Engineer: The target is a bacterial Nif11 domain-containing protein.

Target sequence: MSQQSFVKFLLAARDDPAKRAAYESRNLSQLVFHAKNEGFEFTPEEMAEVVSQLEMGVIIEKDAEPVDGNSSLWRAMWGQTHLGYLLDRVVARHTDDELRTLAETNGAALR

Starting binder: PPSRRLILLFRQYRRLLFEYPLRYPGEGRLPPPDDDHLEELIAENYPPEIGRAIYDIFIRPRREQQ

Structure prediction before any mutation:
């Protein structure tokens, strides 16, 4: 039930190849449902809030590009699974400190 | 730093991108962009003024740049 829960989910999937594989082929509804059963409760709106913040960080701060539909990040997005794209192209571009700061901004620390 | 309006529109478009594979399925992967399908998805989910803003910021520049 939070953006923090989605950040925790992304970190768990990053660090556990079996979990990544299990979730990578799922559509959005299946992902949300099964993550809740494993203790990660979040909504699609909360996912969009987290992902958009991480993506903007990559586009603006790491790639120094305009925020529009033609960023290097988004040109690489198509053809990927949702979770594969998020882990390989977005989460991987952030340090653990940056990810922790995002989780803290959303009202809870990962520690 | 991006404006509050740009942040909101980006988040709204990101939300639609989560739905794209459900509407236009491929083997669990995001297909290459199909701008007609994206316009269709936008029109179904947002009022015209919001939809035009999303198109102008996130789709039109890509179409014009190739």
């Amino acid at each position: 039930m939070s953006q923090q829960s989605f950040v925790k989910f992304l970190l768990a999937a990053r660090d556990d190849p079996a979990k990544r594989a299990a979730y990578e082929s799922r559509n959005l509804s299946q992902l949300v449902f099964h993550a809740k059963n494993e203790g990660f409760e979040f909504t699609p709106e909360e996912m969009a809030e987290v992902v958009s913040q991480l993506e903007m960080g990559v586009i603006i701060e790491k790639d120094a590009e305009p925020v529009d539909g033609n960023s290097s990040l988004w040109r690489a997005m198509w053809g990927q699974t949702h979770l594969g794209y998020l882990l390989d192209r977005v989460v991987a571009r952030h340090t653990d400190d940056e990810l922790r700061t995002l989780a803290e901004t959303n009202g809870a620390a990962l520690r | 730093p991006p404006s509050r309006r740009l942040i909101l529109l980006f988040r709204q478009y990101r939300r639609l991108l989560f739905e794209y594979p459900l509407r236009y399925p491929g083997e669990g992967r995001l297909p290459p962009p199909d701008d007609d399908h994206l316009e269709e998805l936008i029109a179904e989910n947002y009022p015209p003024e919001i939809g035009r803003a999303i198109y102008d910021i996130f789709i039109r520049p890509r179409r014009e740049q190739q």

All structures and binding effects here come from computation, not experiment.

The first step is L30I. The binder's loop residue Leu30 touches target Met77, Trp78 and His82, with backbone hydrogen bonds to Gly79 and Gln80. True or false: the variant is predicted to bind less tightly than the start.

Analyst: False; it is predicted to bind more tightly, and becomes the incumbent. Ile30 keeps the same partners, so contacts don't explain the gain. Its branching near the backbone may steady the loop.

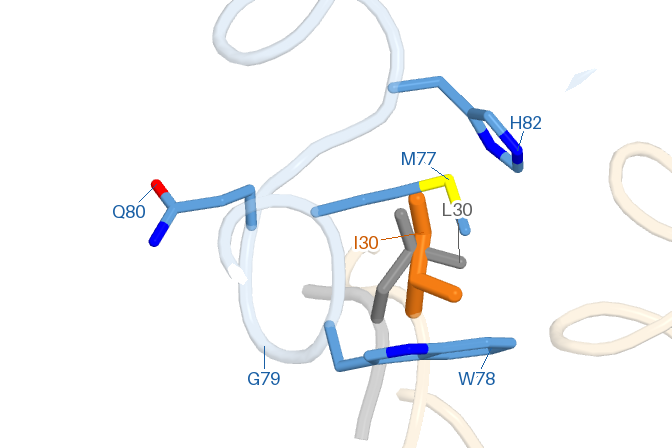
L30I, with the old side chain gray, the new one orange, and target Met77, Trp78, Gly79, Gln80 and His82 blue. Dashes in these pictures mark polar contacts in a single prediction; only those that persist from model to model count as bonds in the text.

Engineer: L8R and P21A change the binder's first helix, where Leu8 has no steady contact and Pro21 touches target His82. Is predicted binding tightened or loosened?

Analyst: Tightened, by the look of it, and both carry forward. Ala21 meets target Leu28, and binder Leu22, Pro25 and Ile30 gain contacts, though Arg15 and Phe18 shed some. Arg8 has no steady partner, so replacing a helix-straining proline is the likelier cause, but neither mutation is isolated.

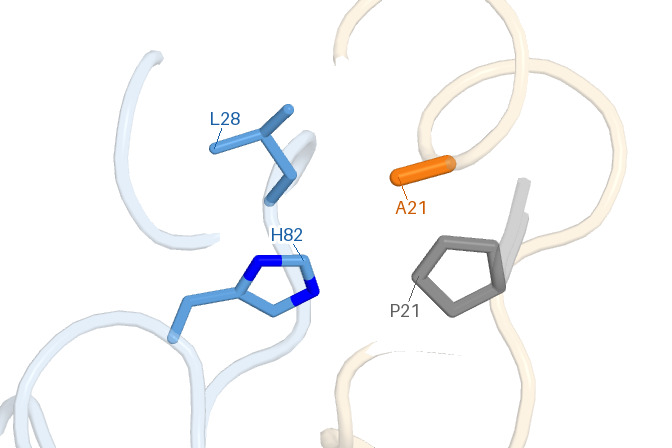
P21A beside target Leu28 and His82.

Engineer: Next come Y13F, A21G and I30L. Binder Tyr13 touches target Trp74, Ala21 meets target Leu28, and Ile30 lies along the target's Met77 to Tyr85 stretch. Relative to the incumbent, is this a tighter or looser predicted binder?

Analyst: Far looser. Phe13 adds target Met77 and Trp78, but Gly21 only grazes Leu28, and Leu30 loses target Trp78 and Thr81. Poorer packing and a more flexible helix may both contribute.

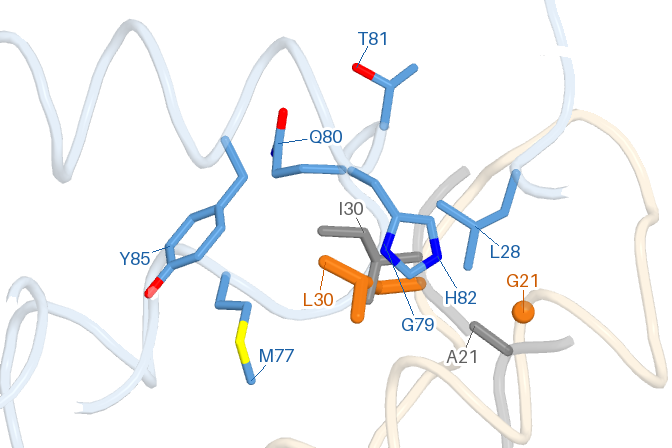
I30L and A21G with target Leu28, Met77, Thr81, His82 and Tyr85.

Engineer: Do G28T, I30F and Q65S improve predicted binding? Binder Gly28 skims the target around Arg26, Ile30 has Trp78 and Thr81 among its target partners, and Gln65 hydrogen-bonds to target Asn70.

Analyst: No, a predicted regression. Thr28 meets Arg26 and bonds to the backbone of target His82, while Ser65 keeps the Asn70 bond. Phe30 loses Thr81, so its ring may fit less well, though the mutations can't be separated.

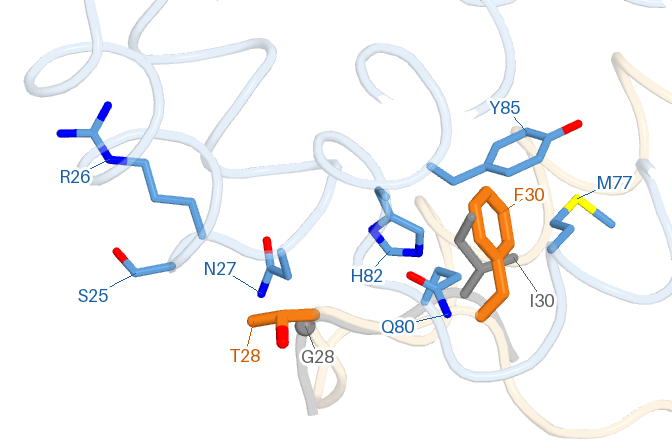
I30F and G28T with target Arg26, Met77, His82 and Tyr85.

Engineer: F18P and P25I replace binder Phe18, which nestles among target Leu28, Met47, Ala48 and Val51, and Pro25, which touches target Asn27. True or false: modelled binding is weaker than the incumbent's.

Analyst: True, by a wide margin. Pro18 merely brushes target His82, and Ile25 has no steady partner. Proline probably both vacates a hydrophobic patch and distorts the helix.

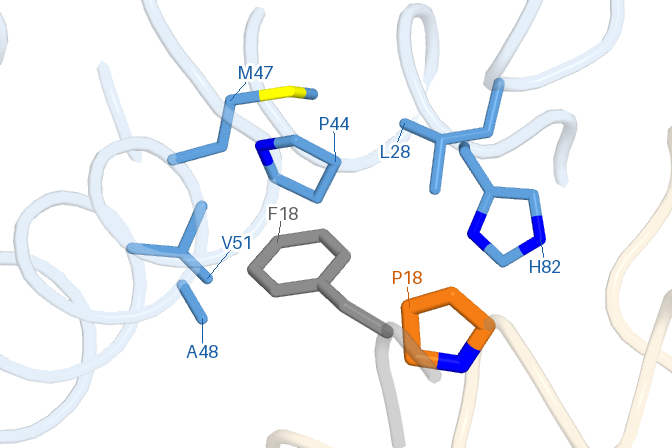
F18P with target Leu28, Met47, Ala48, Val51 and His82.

Engineer: Binder Ile30 contacts target Met77, Trp78, Thr81, His82 and Tyr85. With I30L alone, is predicted binding tightened or loosened?

Analyst: Loosened, it appears. Leu30 keeps the backbone bonds but loses Trp78 and Thr81, suggesting that shape matters even between isomers. The drop is smaller than when Y13F and A21G accompany it, so one or both of those probably carries its own cost.

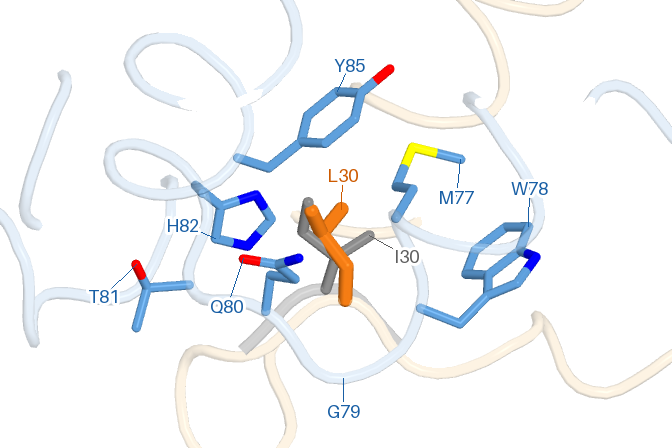
I30L with target Met77, Trp78, Thr81, His82 and Tyr85.

Engineer: L6G changes binder Leu6, which rests against target Val67 from early in the first helix. Is the variant predicted to be tighter or looser than the incumbent?

Analyst: Looser. Gly6 makes no lasting contact, and binder Pro2 loses target Met56. Leucine probably provides both hydrophobic cover and helix stability, and glycine offers little of either.

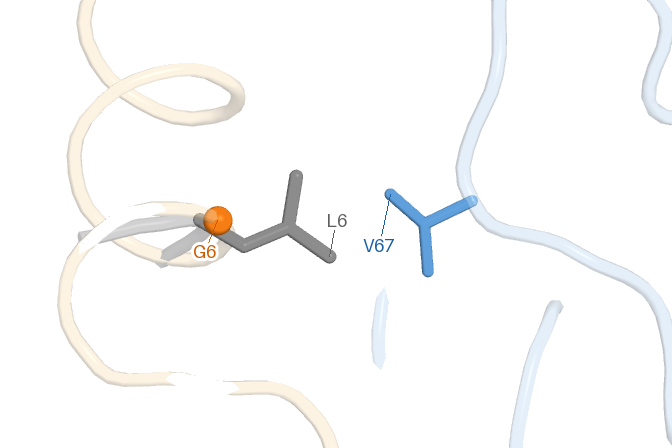
L6G beside target Val67.

Engineer: Do Y13F, F18L and Q65S improve computed binding? Binder Tyr13 touches target Trp74, Phe18 covers the patch around target Val51, and Gln65 bonds to target Asn70.

Analyst: No, they give a large computed regression. Leu18 no longer reaches Val51, Phe13 adds target Trp78, and Ser65 bonds to target Arg75 instead. An underfilled patch is a plausible cause, as is losing the tyrosine hydroxyl.

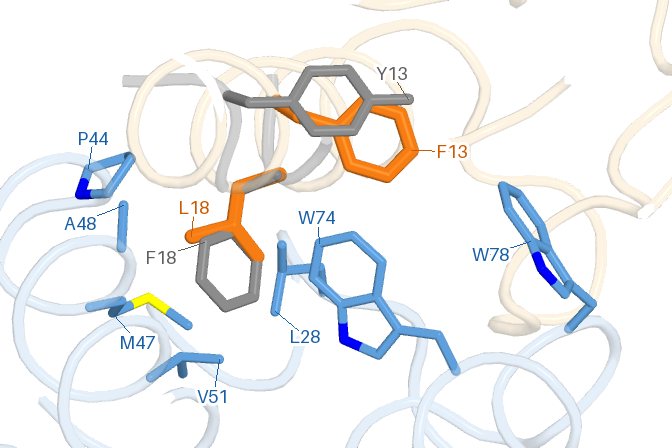
F18L and Y13F with target Leu28, Met47, Val51, Trp74 and Trp78.

Engineer: I7T alters binder Ile7, which leans on target Met56. True or false: the variant is expected to bind less tightly than the incumbent.

Analyst: False; predicted binding is roughly equal, and the incumbent stays. Thr7 still touches Met56, perhaps because threonine keeps a branched shape and a methyl group.

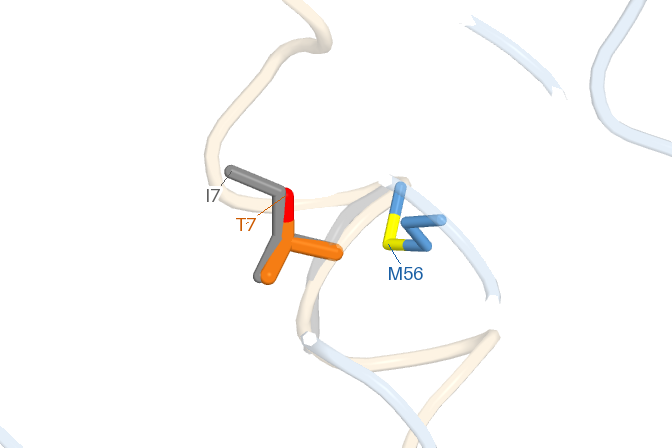
I7T beside target Met56.

Engineer: Now take I7M, R11E and I30R. Binder Ile7 meets target Met56, Arg11 lies against target Glu49 and Ser52, and Ile30 occupies its site by target Tyr85. Is modelled binding tightened or loosened?

Analyst: Greatly loosened, by the look of it. Met7 keeps Met56, but Glu11 puts negative charge near Glu49, and Arg30 loses target Thr81 and Tyr85. Repulsion and a charge in a largely hydrophobic site could both hurt.

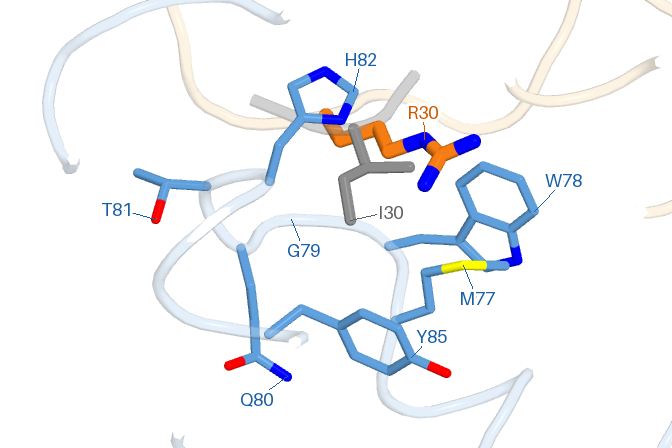
I30R with target Met77, Trp78, Thr81, His82 and Tyr85.

Engineer: What about F10Y, A21T and R29Q? Binder Phe10 sits among target Ser52, Glu55, Met56, Ile59, Val67 and Trp74. Ala21 touches target Leu28, and Arg29 runs along target Gly79 to Thr81, bonding to Gly79's backbone. Is this a tighter or looser predicted binder?

Analyst: Much looser. Tyr10 adds hydrogen bonds to Glu55 and Trp74, Thr21 adds target His82, and Gln29 loses the Gly79 bond and Thr81. Burying a hydroxyl may cost more than its bonds repay, or threonine may suit the helix poorly.

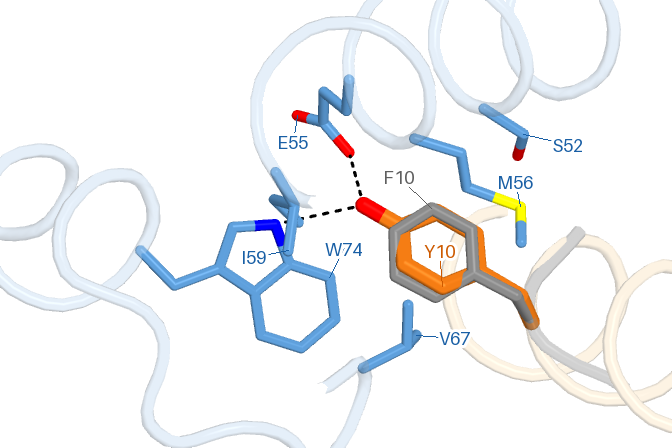
F10Y among target Ser52, Glu55, Met56, Ile59, Val67 and Trp74.

Engineer: Do P2I, L17K and I30V improve predicted binding? Binder Pro2 touches target Met56 and Ile60, Leu17 lies against target Trp74 and Trp78, and Ile30 reaches target Thr81 and Tyr85.

Analyst: No, the prediction worsens. Ile2 loses Met56, and Val30 falls short of Thr81 and Tyr85. Lys17 keeps both tryptophans and adds target Met77, but brings charge to a greasy surface. Any of these could contribute.

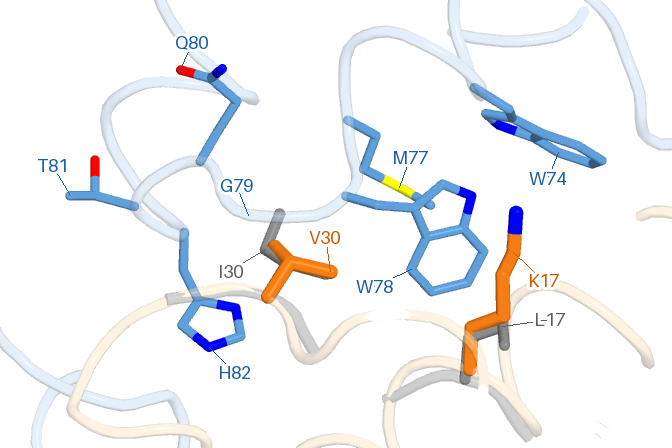
I30V and L17K with target Trp74, Met77, Trp78, Thr81 and His82.

Engineer: R11M and F58M replace binder Arg11, beside target Glu49 and Ser52, and third-helix Phe58, against target Val67, Asp68 and Gly69. True or false: predicted binding is weaker than the incumbent's.

Analyst: True. Met11 keeps its partners and adds target Ala48, while Met58 trades Val67 and Gly69 for target Trp74. A flat ring may cover that target loop better, though losing the arginine's charge could also matter.

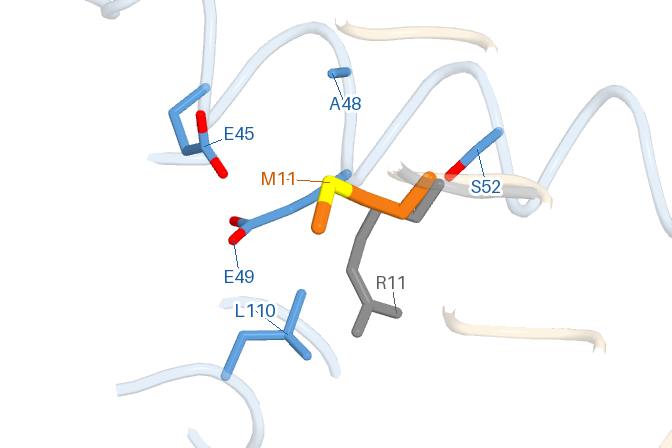
R11M with target Ala48, Glu49 and Ser52.

Engineer: Binder Arg29 contacts target Gly79, Gln80 and Thr81, with a hydrogen bond to Gly79's backbone. With R29L, is computed binding tightened or loosened?

Analyst: Seemingly neither, so Arg29 stays. Leu29 touches the same residues without the bond, which suggests that nonpolar contact along this loop can serve about as well.

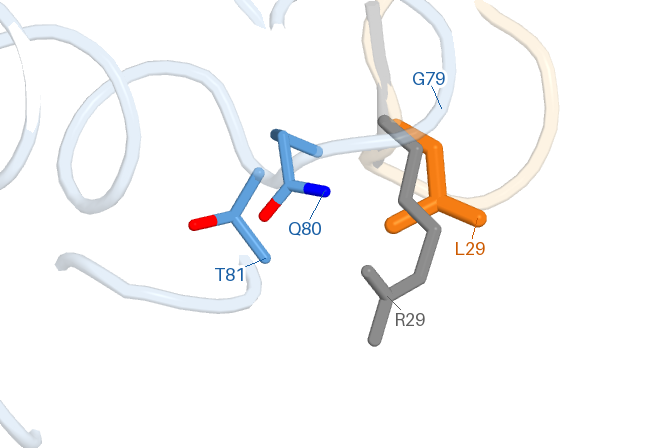
R29L beside target Gly79, Gln80 and Thr81.

Engineer: Next are R14H and F58P. Binder Arg14 forms a salt bridge with target Glu55 and touches Ala48, Val51, Ser52 and Trp74, while Phe58 covers the target loop at Asp68. Is the predicted binding tighter or looser than the incumbent's?

Analyst: Far looser. The binder can't be placed reliably on the target, so there are no new contacts to interpret. Losing the salt bridge and putting proline in a helix are both plausible causes.

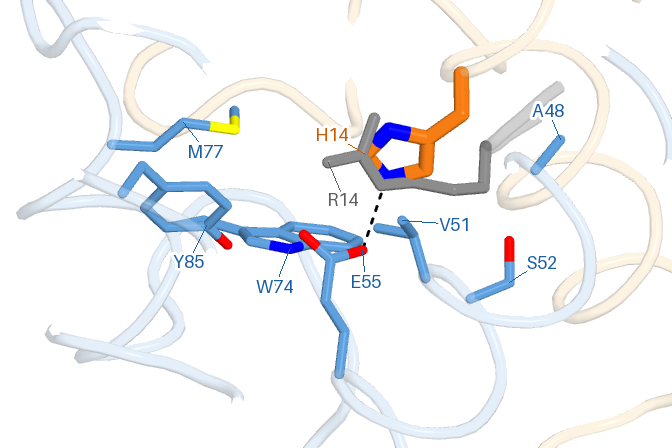
R14H with target Ala48, Val51, Ser52, Glu55 and Trp74.

Engineer: Do Y13K and L17I improve modelled binding? Binder Tyr13 and Leu17 both touch target Trp74, and Leu17 also meets target Trp78.

Analyst: No, it falls sharply. Lys13 stays against Trp74 and forms a salt bridge with target Glu55, while Ile17 exchanges Trp74 for target Met77. The new charge pair apparently can't make up for altered packing around the tryptophan.

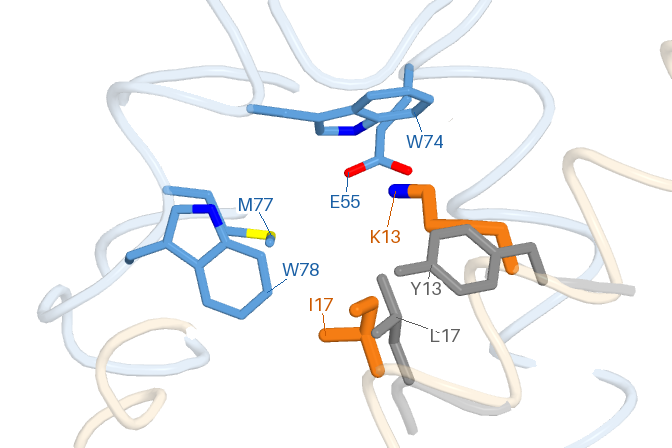
L17I and Y13K with target Glu55, Trp74, Met77 and Trp78.

Engineer: F10I and R14L change binder Phe10, in the pocket lined by target Met56, Ile59 and Trp74, and Arg14, paired with target Glu55. True or false: this variant is predicted to bind less tightly.

Analyst: True, much less tightly. Ile10 loses Glu55 and Ile59, and Leu14 retains only target Val51 and Ser52, with no salt bridge. The smaller side chains probably leave the pocket underfilled and the glutamate unpaired.

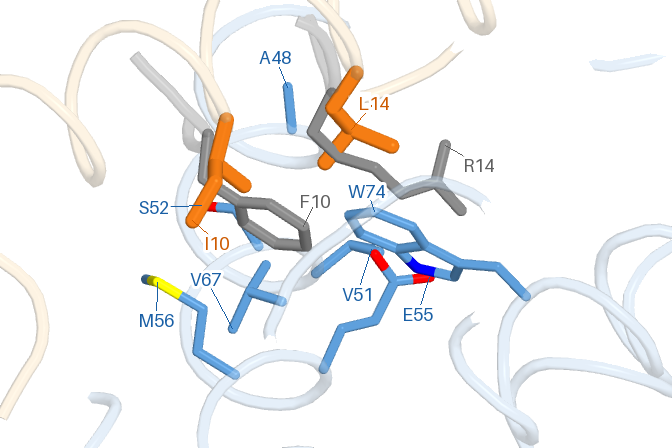
F10I and R14L with target Val51, Ser52, Glu55, Met56 and Trp74.

Engineer: Consider R11Y, P31E and P32I. Binder Arg11 touches target Glu49 and Ser52, while loop residues Pro31 and Pro32 respectively graze and rest on target Trp78. Is predicted binding tightened or loosened?

Analyst: Tightened, it appears, and all three enter the incumbent. Tyr11 keeps Glu49, gives up Ser52 and reaches target Ala48, Leu110 and Arg111. Glu31 and Ile32 meet Trp78 much as the prolines do. The ring's wider coverage may explain the gain, although a loop freed of two prolines could contribute.

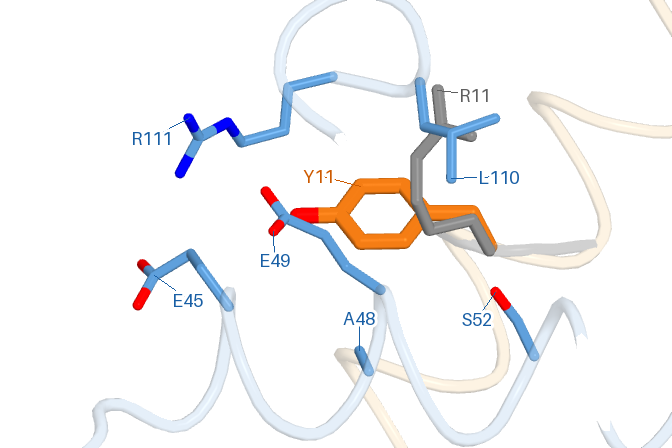
R11Y with target Ala48, Glu49, Ser52, Leu110 and Arg111.

Engineer: A21V enlarges binder Ala21, which touches target Leu28. Relative to the incumbent, is this a tighter or looser predicted binder?

Analyst: Looser. Val21 keeps Leu28 and adds target His82, but binder Leu17 loses target Trp78 and binder Pro25 loses target Asn27. The branched side chain may nudge its neighbours out of place, and it favors a helix less than alanine does.

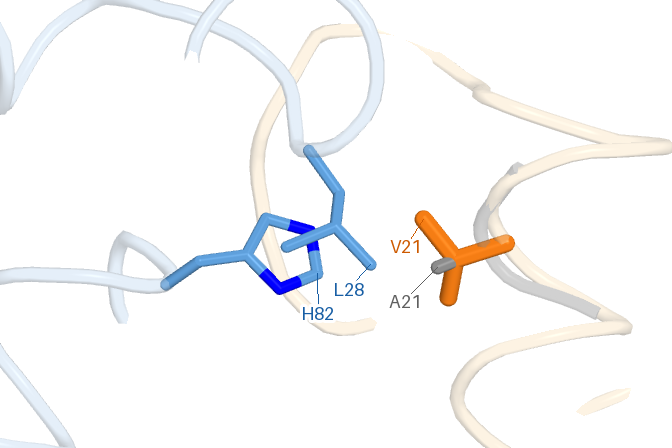
A21V beside target Leu28 and His82.

Engineer: Which design comes out best overall?

Analyst: The one carrying L8R, R11Y, P21A, L30I, P31E and P32I. It is predicted to bind far better than the start, with a confidently modelled interface.

Final binder: PPSRRLIRLFYQYRRLLFEYALRYPGEGRIEIPDDDHLEELIAENYPPEIGRAIYDIFIRPRREQQ

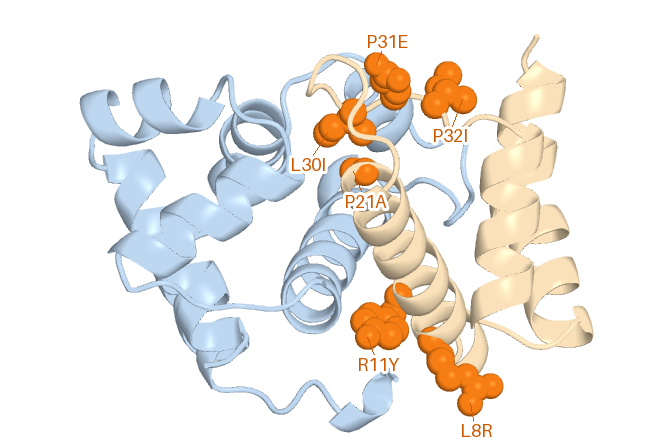
The final complex, with the target pale blue, the binder pale orange and side chains that differ from the start as orange spheres.

Engineer: What does this target want from a binder?

Analyst: The predictions favor a helix presenting large hydrophobic side chains: Phe10 in the pocket by target Met56 and Ile59, Phe18 on the patch around target Val51, Tyr13 and Leu17 at target Trp74, and Leu6 on target Val67. Among them, binder Arg14 pairs with target Glu55. At the edges, Tyr11 reaches the target's C-terminus and Phe58 covers its Asp68 loop. Except for Leu6, these preferences are inferred from combined mutations.

Single mutations support a small, helix-friendly alanine at binder position 21, and isoleucine over leucine at 30, where the binder's backbone bonds to target Gly79 and Gln80. Binder positions 7 and 29 are more forgiving, accepting threonine and leucine respectively.

The predictions argue against proline or glycine at helical contact positions, smaller side chains at binder positions 10, 14 and 18, charges against the target's tryptophans, and an acid facing target Glu49. Added hydrogen bonds or salt bridges don't guarantee a gain, and the favored designs preserve close hydrophobic fit.